The binder covers a largely nonpolar surface on an N-acetyltransferase family protein from Mycetocola. This surface takes in an alanine-rich helix, the strands at the start of the chain and the proline-containing tail, with a few charged side chains among them.

Target sequence: MISLRPVRAEDAPGIAAIYDHYVATTTITFDEVPRPVADWEARIARADAAGLPFLVAVETDTNAVLGYAVANPWSDKSAFRYTVEHSIYLDPAAAGQGLGSLLLGALLDASAAAGLRQMIAVITDEGTEASLALHRRFGFTDAGALARVGYKFDRWVGVRFFQREIPQPGA

The starting design is an 80-residue minibinder: SEEEKKKRRLEMLKFLIEKLENEELDEIEKIATLAAFMWFVEKSIKDEKEREEAIKFFRNNLSEEKREFFDKFMEIYKKN

A model of the two together, with the target as the first chain:
Amino acid sequence: MISLRPVRAEDAPGIAAIYDHYVATTTITFDEVPRPVADWEARIARADAAGLPFLVAVETDTNAVLGYAVANPWSDKSAFRYTVEHSIYLDPAAAGQGLGSLLLGALLDASAAAGLRQMIAVITDEGTEASLALHRRFGFTDAGALARVGYKFDRWVGVRFFQREIPQPGA
Amino acid sequence: SEEEKKKRRLEMLKFLIEKLENEELDEIEKIATLAAFMWFVEKSIKDEKEREEAIKFFRNNLSEEKREFFDKFMEIYKKN
Repeated sequence: MISLRPVRAEDAPGIAAIYDHYVATTTITFDEVPRPVADWEARIARADAAGLPFLVAVETDTNAVLGYAVANPWSDKSAFRYTVEHSIYLDPAAAGQGLGSLLLGALLDASAAAGLRQMIAVITDEGTEASLALHRRFGFTDAGALARVGYKFDRWVGVRFFQREIPQPGA
Repeated sequence: SEEEKKKRRLEMLKFLIEKLENEELDEIEKIATLAAFMWFVEKSIKDEKEREEAIKFFRNNLSEEKREFFDKFMEIYKKN
């Protein structure tokens, strides 16, 4: 059984394990070095202090982290305070169960509740057809691309930007 | 002001109720809506009694079908 809830500090090891897999084996993140569990603990605390959504999908019997979604500030300049970039990562063993849809849908609704107005997805331009389809299904539209901005595994990788206005109550 | 805070809370609760009542939602979409509701309650409402009131208000304004779904969701959510 899968449950979805706000992140807790004790989720940091499970989150780190998921993220570090993608760091080591893919270009969907441009990080090249694993993030310590303590770094994730600090990120969890920062999101909580900022009122930004950070959600985990867990297996209910074991409380094992199957995936996570977080809304990070687009930039630290105050003019960007209503704009977030999401990060959504799934345990590879949990793929194909609709978790991406679950996490993105919940993150959009929680972001609306947090008063956020715009959500950006930054998606690398290789091996990402499923991610593109998911974002289009959730109403994201193409907002541009930058070729050859990341360098990893001895090659250049580009990014594509997708954007969605976050629906607000009483609009 | 405290009055403006409660007005915004009510608007958000009604927004999430309306979203959950959409007959075209599949089970995953309903779970996502309820997870966002619980995030809102836990992170935006500081007072425990006010959180309980928000949960009761949300539940009481759902159709019977969605109230039954809500109750099953909350049973699982409390375990985690």

Every structure and outcome described here is computed by modelling the complex, and none is measured in an experiment.

The binder's second helix forms the middle of the interface. Its I28, I31, A32 and A36 lie along the target helix, while W39 reaches target residues including P6, P53, L55 and A110. The first helix meets the target's tail around P169, and the binder's C-terminal end lies near target R5, P6 and T60. Each variant is compared with the parent sequence, meaning the best design up to that point.

The first variant combines E11Y, E42I and Y77K, and is predicted to bind much more weakly. In the parent, binder E11 and E42 only graze target P169 and P6, respectively, whereas Y77 rests against target R5 and P6. The variant has no reliable modelled placement, so its contacts cannot be read. Putting a lysine beside an arginine could replace useful ring packing with charge repulsion, but any of the three mutations may contribute.

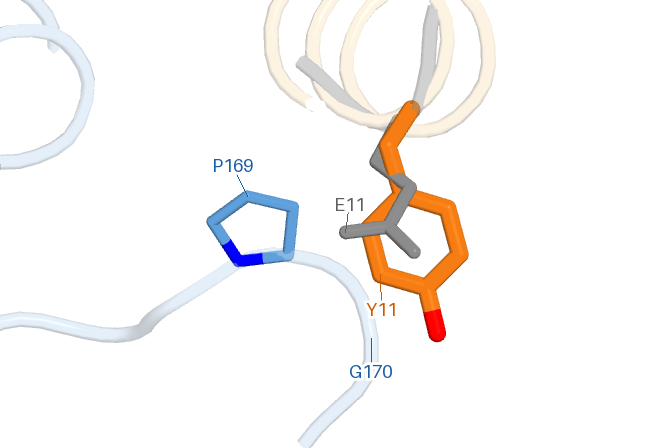
E11Y near target P169 and G170, with the variant laid onto the parent's pose; in the close-ups, the old side chain is gray, the new one orange and target residues blue. The close-ups each come from a single predicted structure, whose polar contacts are dashed; the text follows the consensus of the predictions, so the two can differ.

With F40R alone, predicted binding is also far weaker. The parent's phenylalanine sits against target A113, and with arginine there the model cannot settle on a position for the binder. An alanine's methyl group offers nothing to compensate a positive charge, so the likely problem is a charged group in a nonpolar part of the interface.

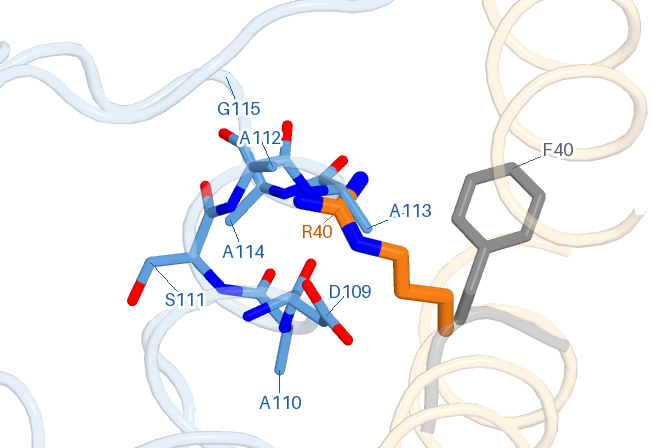
F40R, laid onto the parent's pose, beside the target stretch from D109 to G115.

S44L is predicted to bind much more tightly. The binder's serine makes no consistent contact with the target, while leucine reaches A114. Elsewhere, binder N80 gains contact with target V58, and W39 loses its contact with A113. The gain probably comes from extending the nonpolar face of the second helix, with a larger, hydrophobic side chain covering surface that serine leaves unused. S44L enters the parent sequence.

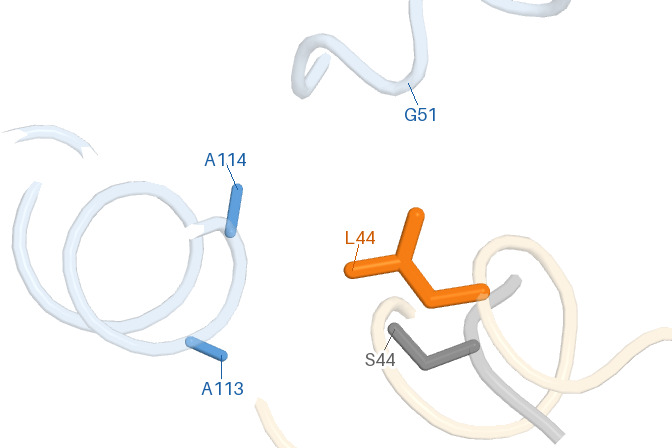
S44L with target G51, A113 and A114.

N80D, at the binder's C-terminus, gives much weaker predicted binding. The asparagine lies against target V58 and T60 and forms hydrogen bonds with N63 and the backbone of T60, while its own backbone bonds to target R8. Aspartate only brushes R5, R8 and N63. The two side chains have nearly the same shape, but aspartate is charged and has no amide group to donate a hydrogen bond, which may explain why this network falls away. The parent keeps N80.

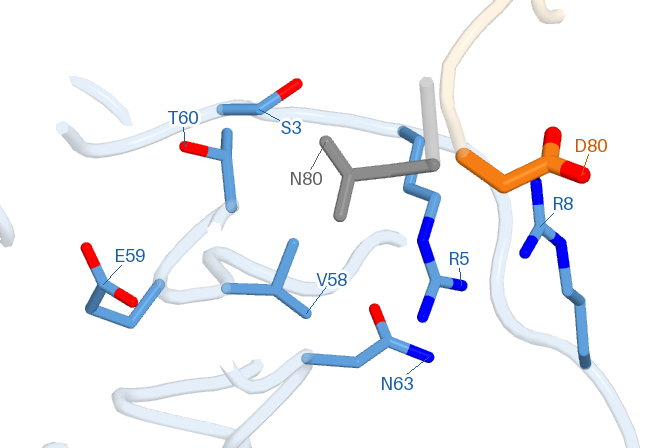
N80D among target S3, R5, R8, V58, T60 and N63.

The next variant carries A36I, F40L and N80E, and it is expected to bind far more weakly. No dependable pose emerges. In the parent, binder A36 fits against target D109 and A110, where a branched isoleucine might hold the helices apart. F40L also removes the ring over target A113, and N80E makes the terminal side chain acidic. Each is a plausible liability, and this variant cannot separate them.

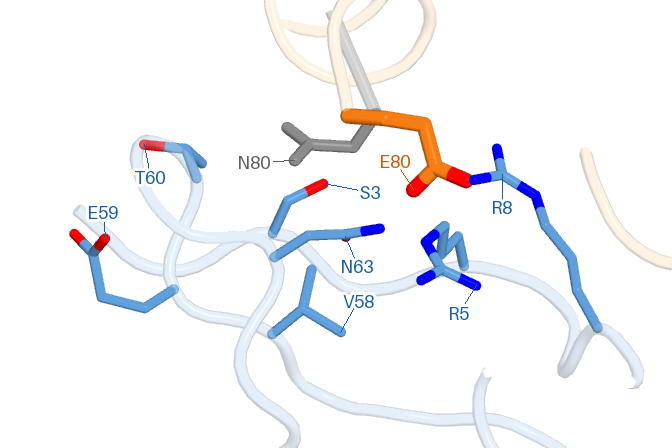
N80E, laid onto the parent's pose, near target R5, R8, T60 and N63.

M12I makes predicted binding much tighter. The binder's methionine touches target A112, A113 and P169. Isoleucine retains A113 and P169, and binder F15 now meets A112. The contacts change too little to account clearly for so large a gain, although a compact, less flexible side chain may fit better between the target's helix and tail. The parent sequence now carries both S44L and M12I.

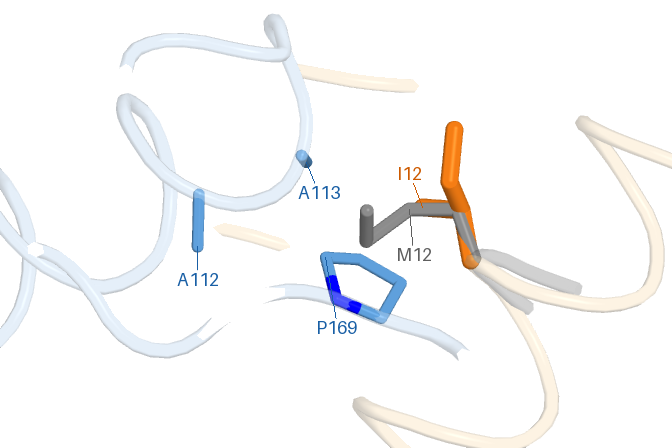
M12I beside target A112, A113 and P169.

Y77I is predicted to bind more weakly. The tyrosine's packing against target R5 and P6 gives way to glancing contacts with S3, L4 and R8. Binder I76 gains contact with target T60, but more distant interactions disappear: binder F15 with target P167, I28 with S101, and the hydrogen bond from T33 to D109. Hydrophobicity alone seems insufficient at position 77, where a long, flat ring can lie against arginine and proline. Tyrosine stays.

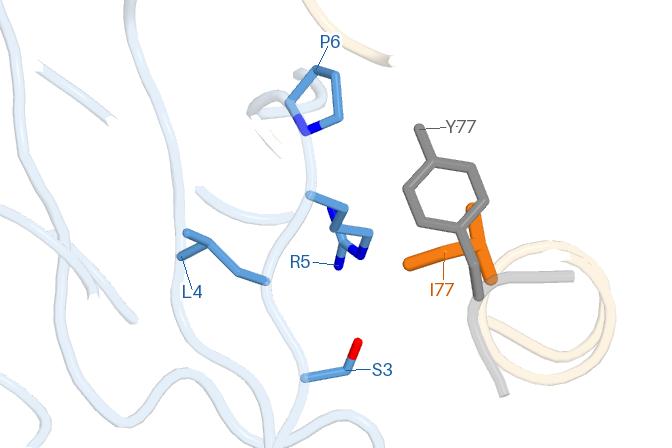
Y77I next to target S3, L4, R5 and P6.

Together, R8V, F15Q and T33N lead to far weaker predicted binding. In the parent, binder R8 hydrogen-bonds to the backbone of target P169, F15 nestles against A112 and P167 through P169, and T33 hydrogen-bonds to D109. The variant cannot be placed with confidence. Valine's side chain cannot form a hydrogen bond, and glutamine lacks phenylalanine's broad nonpolar face, so a looser hold on the target's tail is a reasonable guess. The individual effects remain unknown.

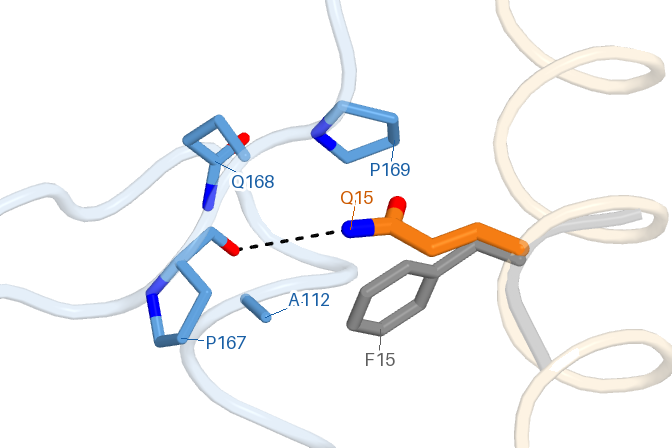
F15Q with target A112, P167, Q168 and P169.

A variant with I12N, K43I and Y77A is predicted to bind much more weakly. Binder N12 still touches target A113 and forms a hydrogen bond to its backbone, but it loses P169. Isoleucine at 43 touches target D48 without the lysine's salt bridge or its contact with P6, and alanine at 77 leaves R5 and P6 behind. Other binder residues step in, with M38 meeting R5 and P6 and K46 pairing with D48, while F15 loses target P167 and I28 loses S101. The new contacts apparently do not make up for the old ones, though no single mutation can be blamed.

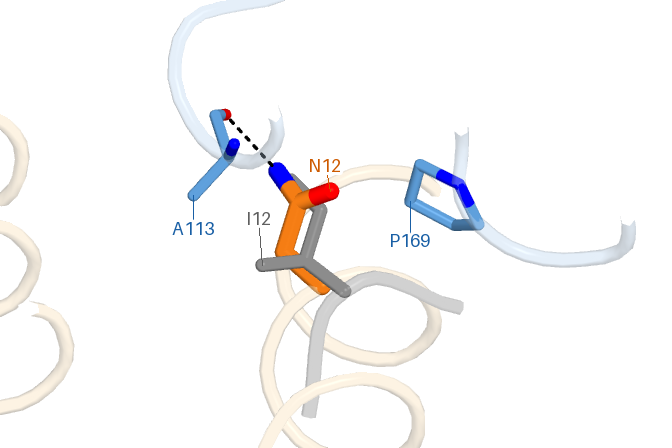
I12N beside target A113 and P169.

N80D is tried again, now on the parent containing I12, and is predicted to bind more weakly. This time the aspartate forms a salt bridge with target R5 and a hydrogen bond with S3, and the backbone bond to target R8 survives. The contacts with V58, T60 and N63 are gone, as is that of binder I28 with target S101. A new salt bridge need not be a net gain, perhaps because exposed charges already interact well with water. The parent is unchanged.

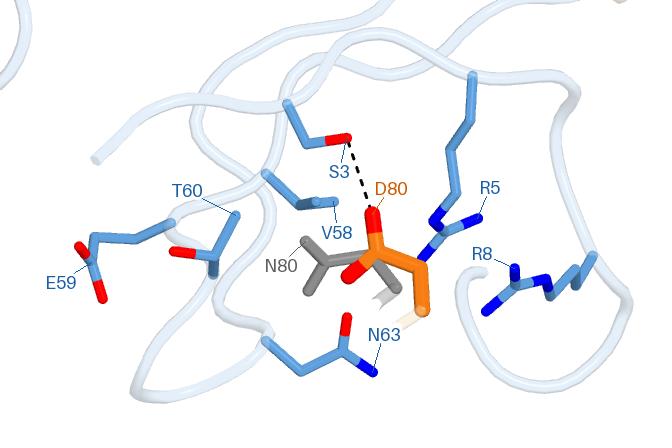
N80D on the parent containing I12, with target S3, R5, R8, V58, T60 and N63.

The combination of E29R, A35G and N80Q is predicted to bind more tightly. Binder E29 has no lasting target contact, whereas arginine reaches F138. Glycine at 35 gives up most of alanine's contact with target L4, yet binder A32 gains L102 and A36 gains A106, which could mean that the helix sits closer. Glutamine at 80 keeps the backbone bond to target R8 and trades V58, T60 and N63 for packing and a hydrogen bond with R5, while binder I76 picks up T60. Since Q80 also gives up asparagine's partners, their loss alone is unlikely to explain the aspartate results, and charge may matter too. All three mutations join the parent sequence, with their separate contributions unresolved.

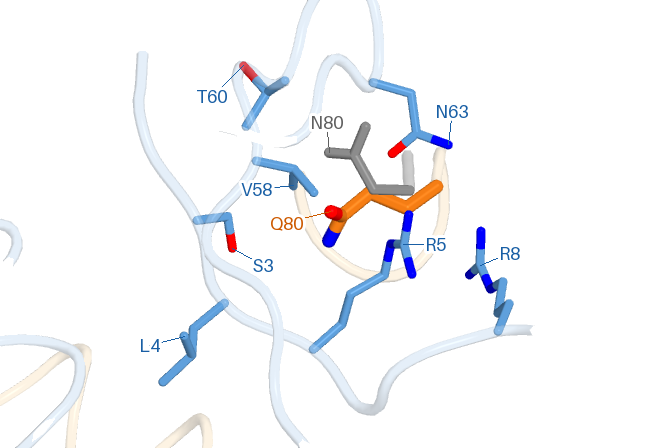
N80Q among target S3, R5, R8, V58, T60 and N63.

K19N leaves predicted binding about the same. The binder's lysine lies against target D109 and forms a salt bridge with it, and asparagine substitutes a hydrogen bond to the same residue. Binder K43 also loses contact with target P6. A neutral polar partner for D109 appears to serve about as well as a charged one here, and the parent retains K19.

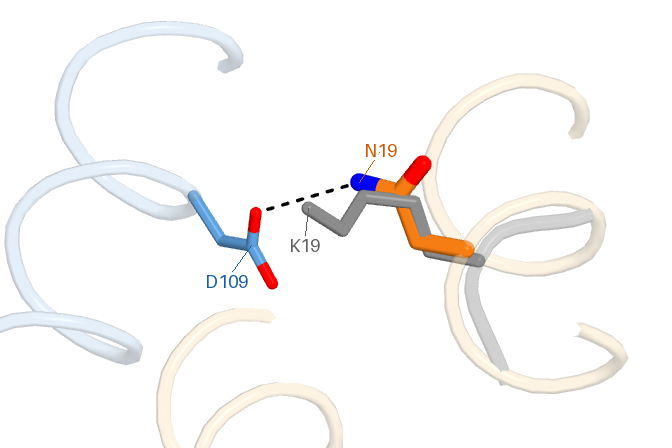
K19N with target D109.

E27D makes no appreciable difference to predicted binding. Neither side chain at this binder position is in steady contact with the target. Shortening it while preserving its charge leaves the interface much as it is, and the mutation is not carried forward.

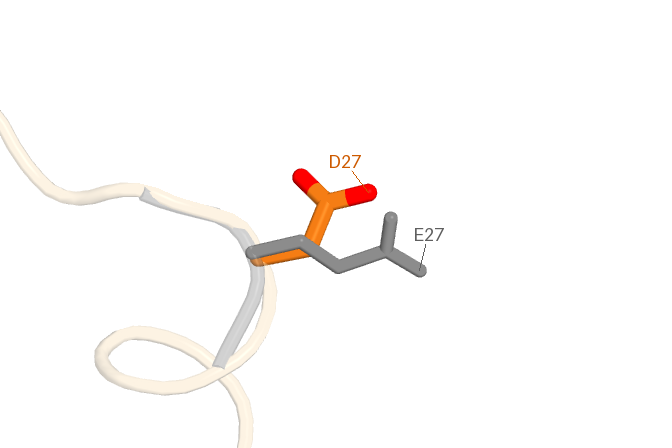
E27D, with no target residue close enough to be drawn.

With F40Y, the binder is expected to hold about as tightly as its parent. Tyrosine covers target A113 just as phenylalanine does, and its hydroxyl adds no new contact. Set beside F40R, this suggests that the position suits an uncharged aromatic ring and tolerates a little polarity at its edge. F40 remains.

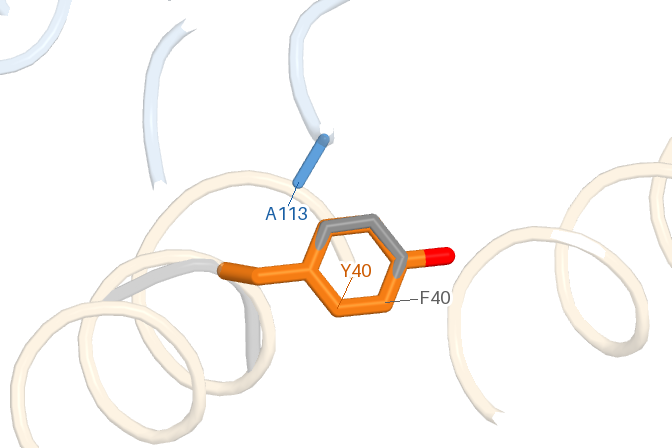
F40Y against target A113.

L16F yields essentially unchanged predicted binding. The binder's leucine only skims target D109, while phenylalanine rests on both D109 and A113. Binder F15 gains target D109 and I31 gains S3, but F15 loses P167 and Q168, and the hydrogen bond from binder R8 moves from the backbone of P169 to that of A112. The larger ring seems to buy contact with the target's helix at the expense of its tail, so the parent keeps L16.

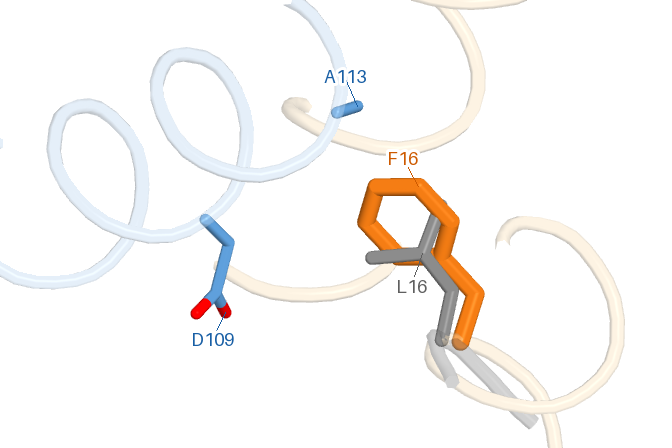
L16F beside target D109 and A113.

The best design overall carries M12I, E29R, A35G, S44L and N80Q. It has a confidently modelled interface and is predicted to bind much more tightly than the starting design.

Final sequence: SEEEKKKRRLEILKFLIEKLENEELDEIRKIATLGAFMWFVEKLIKDEKEREEAIKFFRNNLSEEKREFFDKFMEIYKKQ

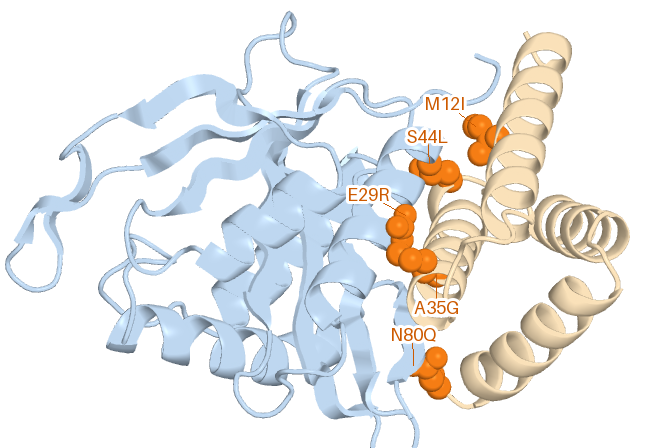
The final complex, with the target in pale blue, the binder in pale orange and side chains that differ from the start shown as orange spheres.

Against this target, the predictions favor close nonpolar coverage of the alanine-rich helix and the surface beside it. The clearest gains come from binder L44, against target G51 and A114, and I12, between A113 and P169. Phenylalanine or tyrosine suits binder position 40, and tyrosine is the preferred residue tried at 77, over target R5 and P6. The modelled interface also rests on binder W39, F15, I28 and I31 and on the small A32 and A36, although none of these is mutated on its own.

Around that core, the predictions accept lysine or asparagine at binder position 19 opposite target D109 and retain K43 opposite D48. They favor a neutral amide at binder position 80, with glutamine supported only in the company of R29 and G35. They argue against arginine at 40, aspartate at 80, trading the ring at 77 for a smaller aliphatic side chain, and counting on added bulk that displaces existing contacts with the target's tail.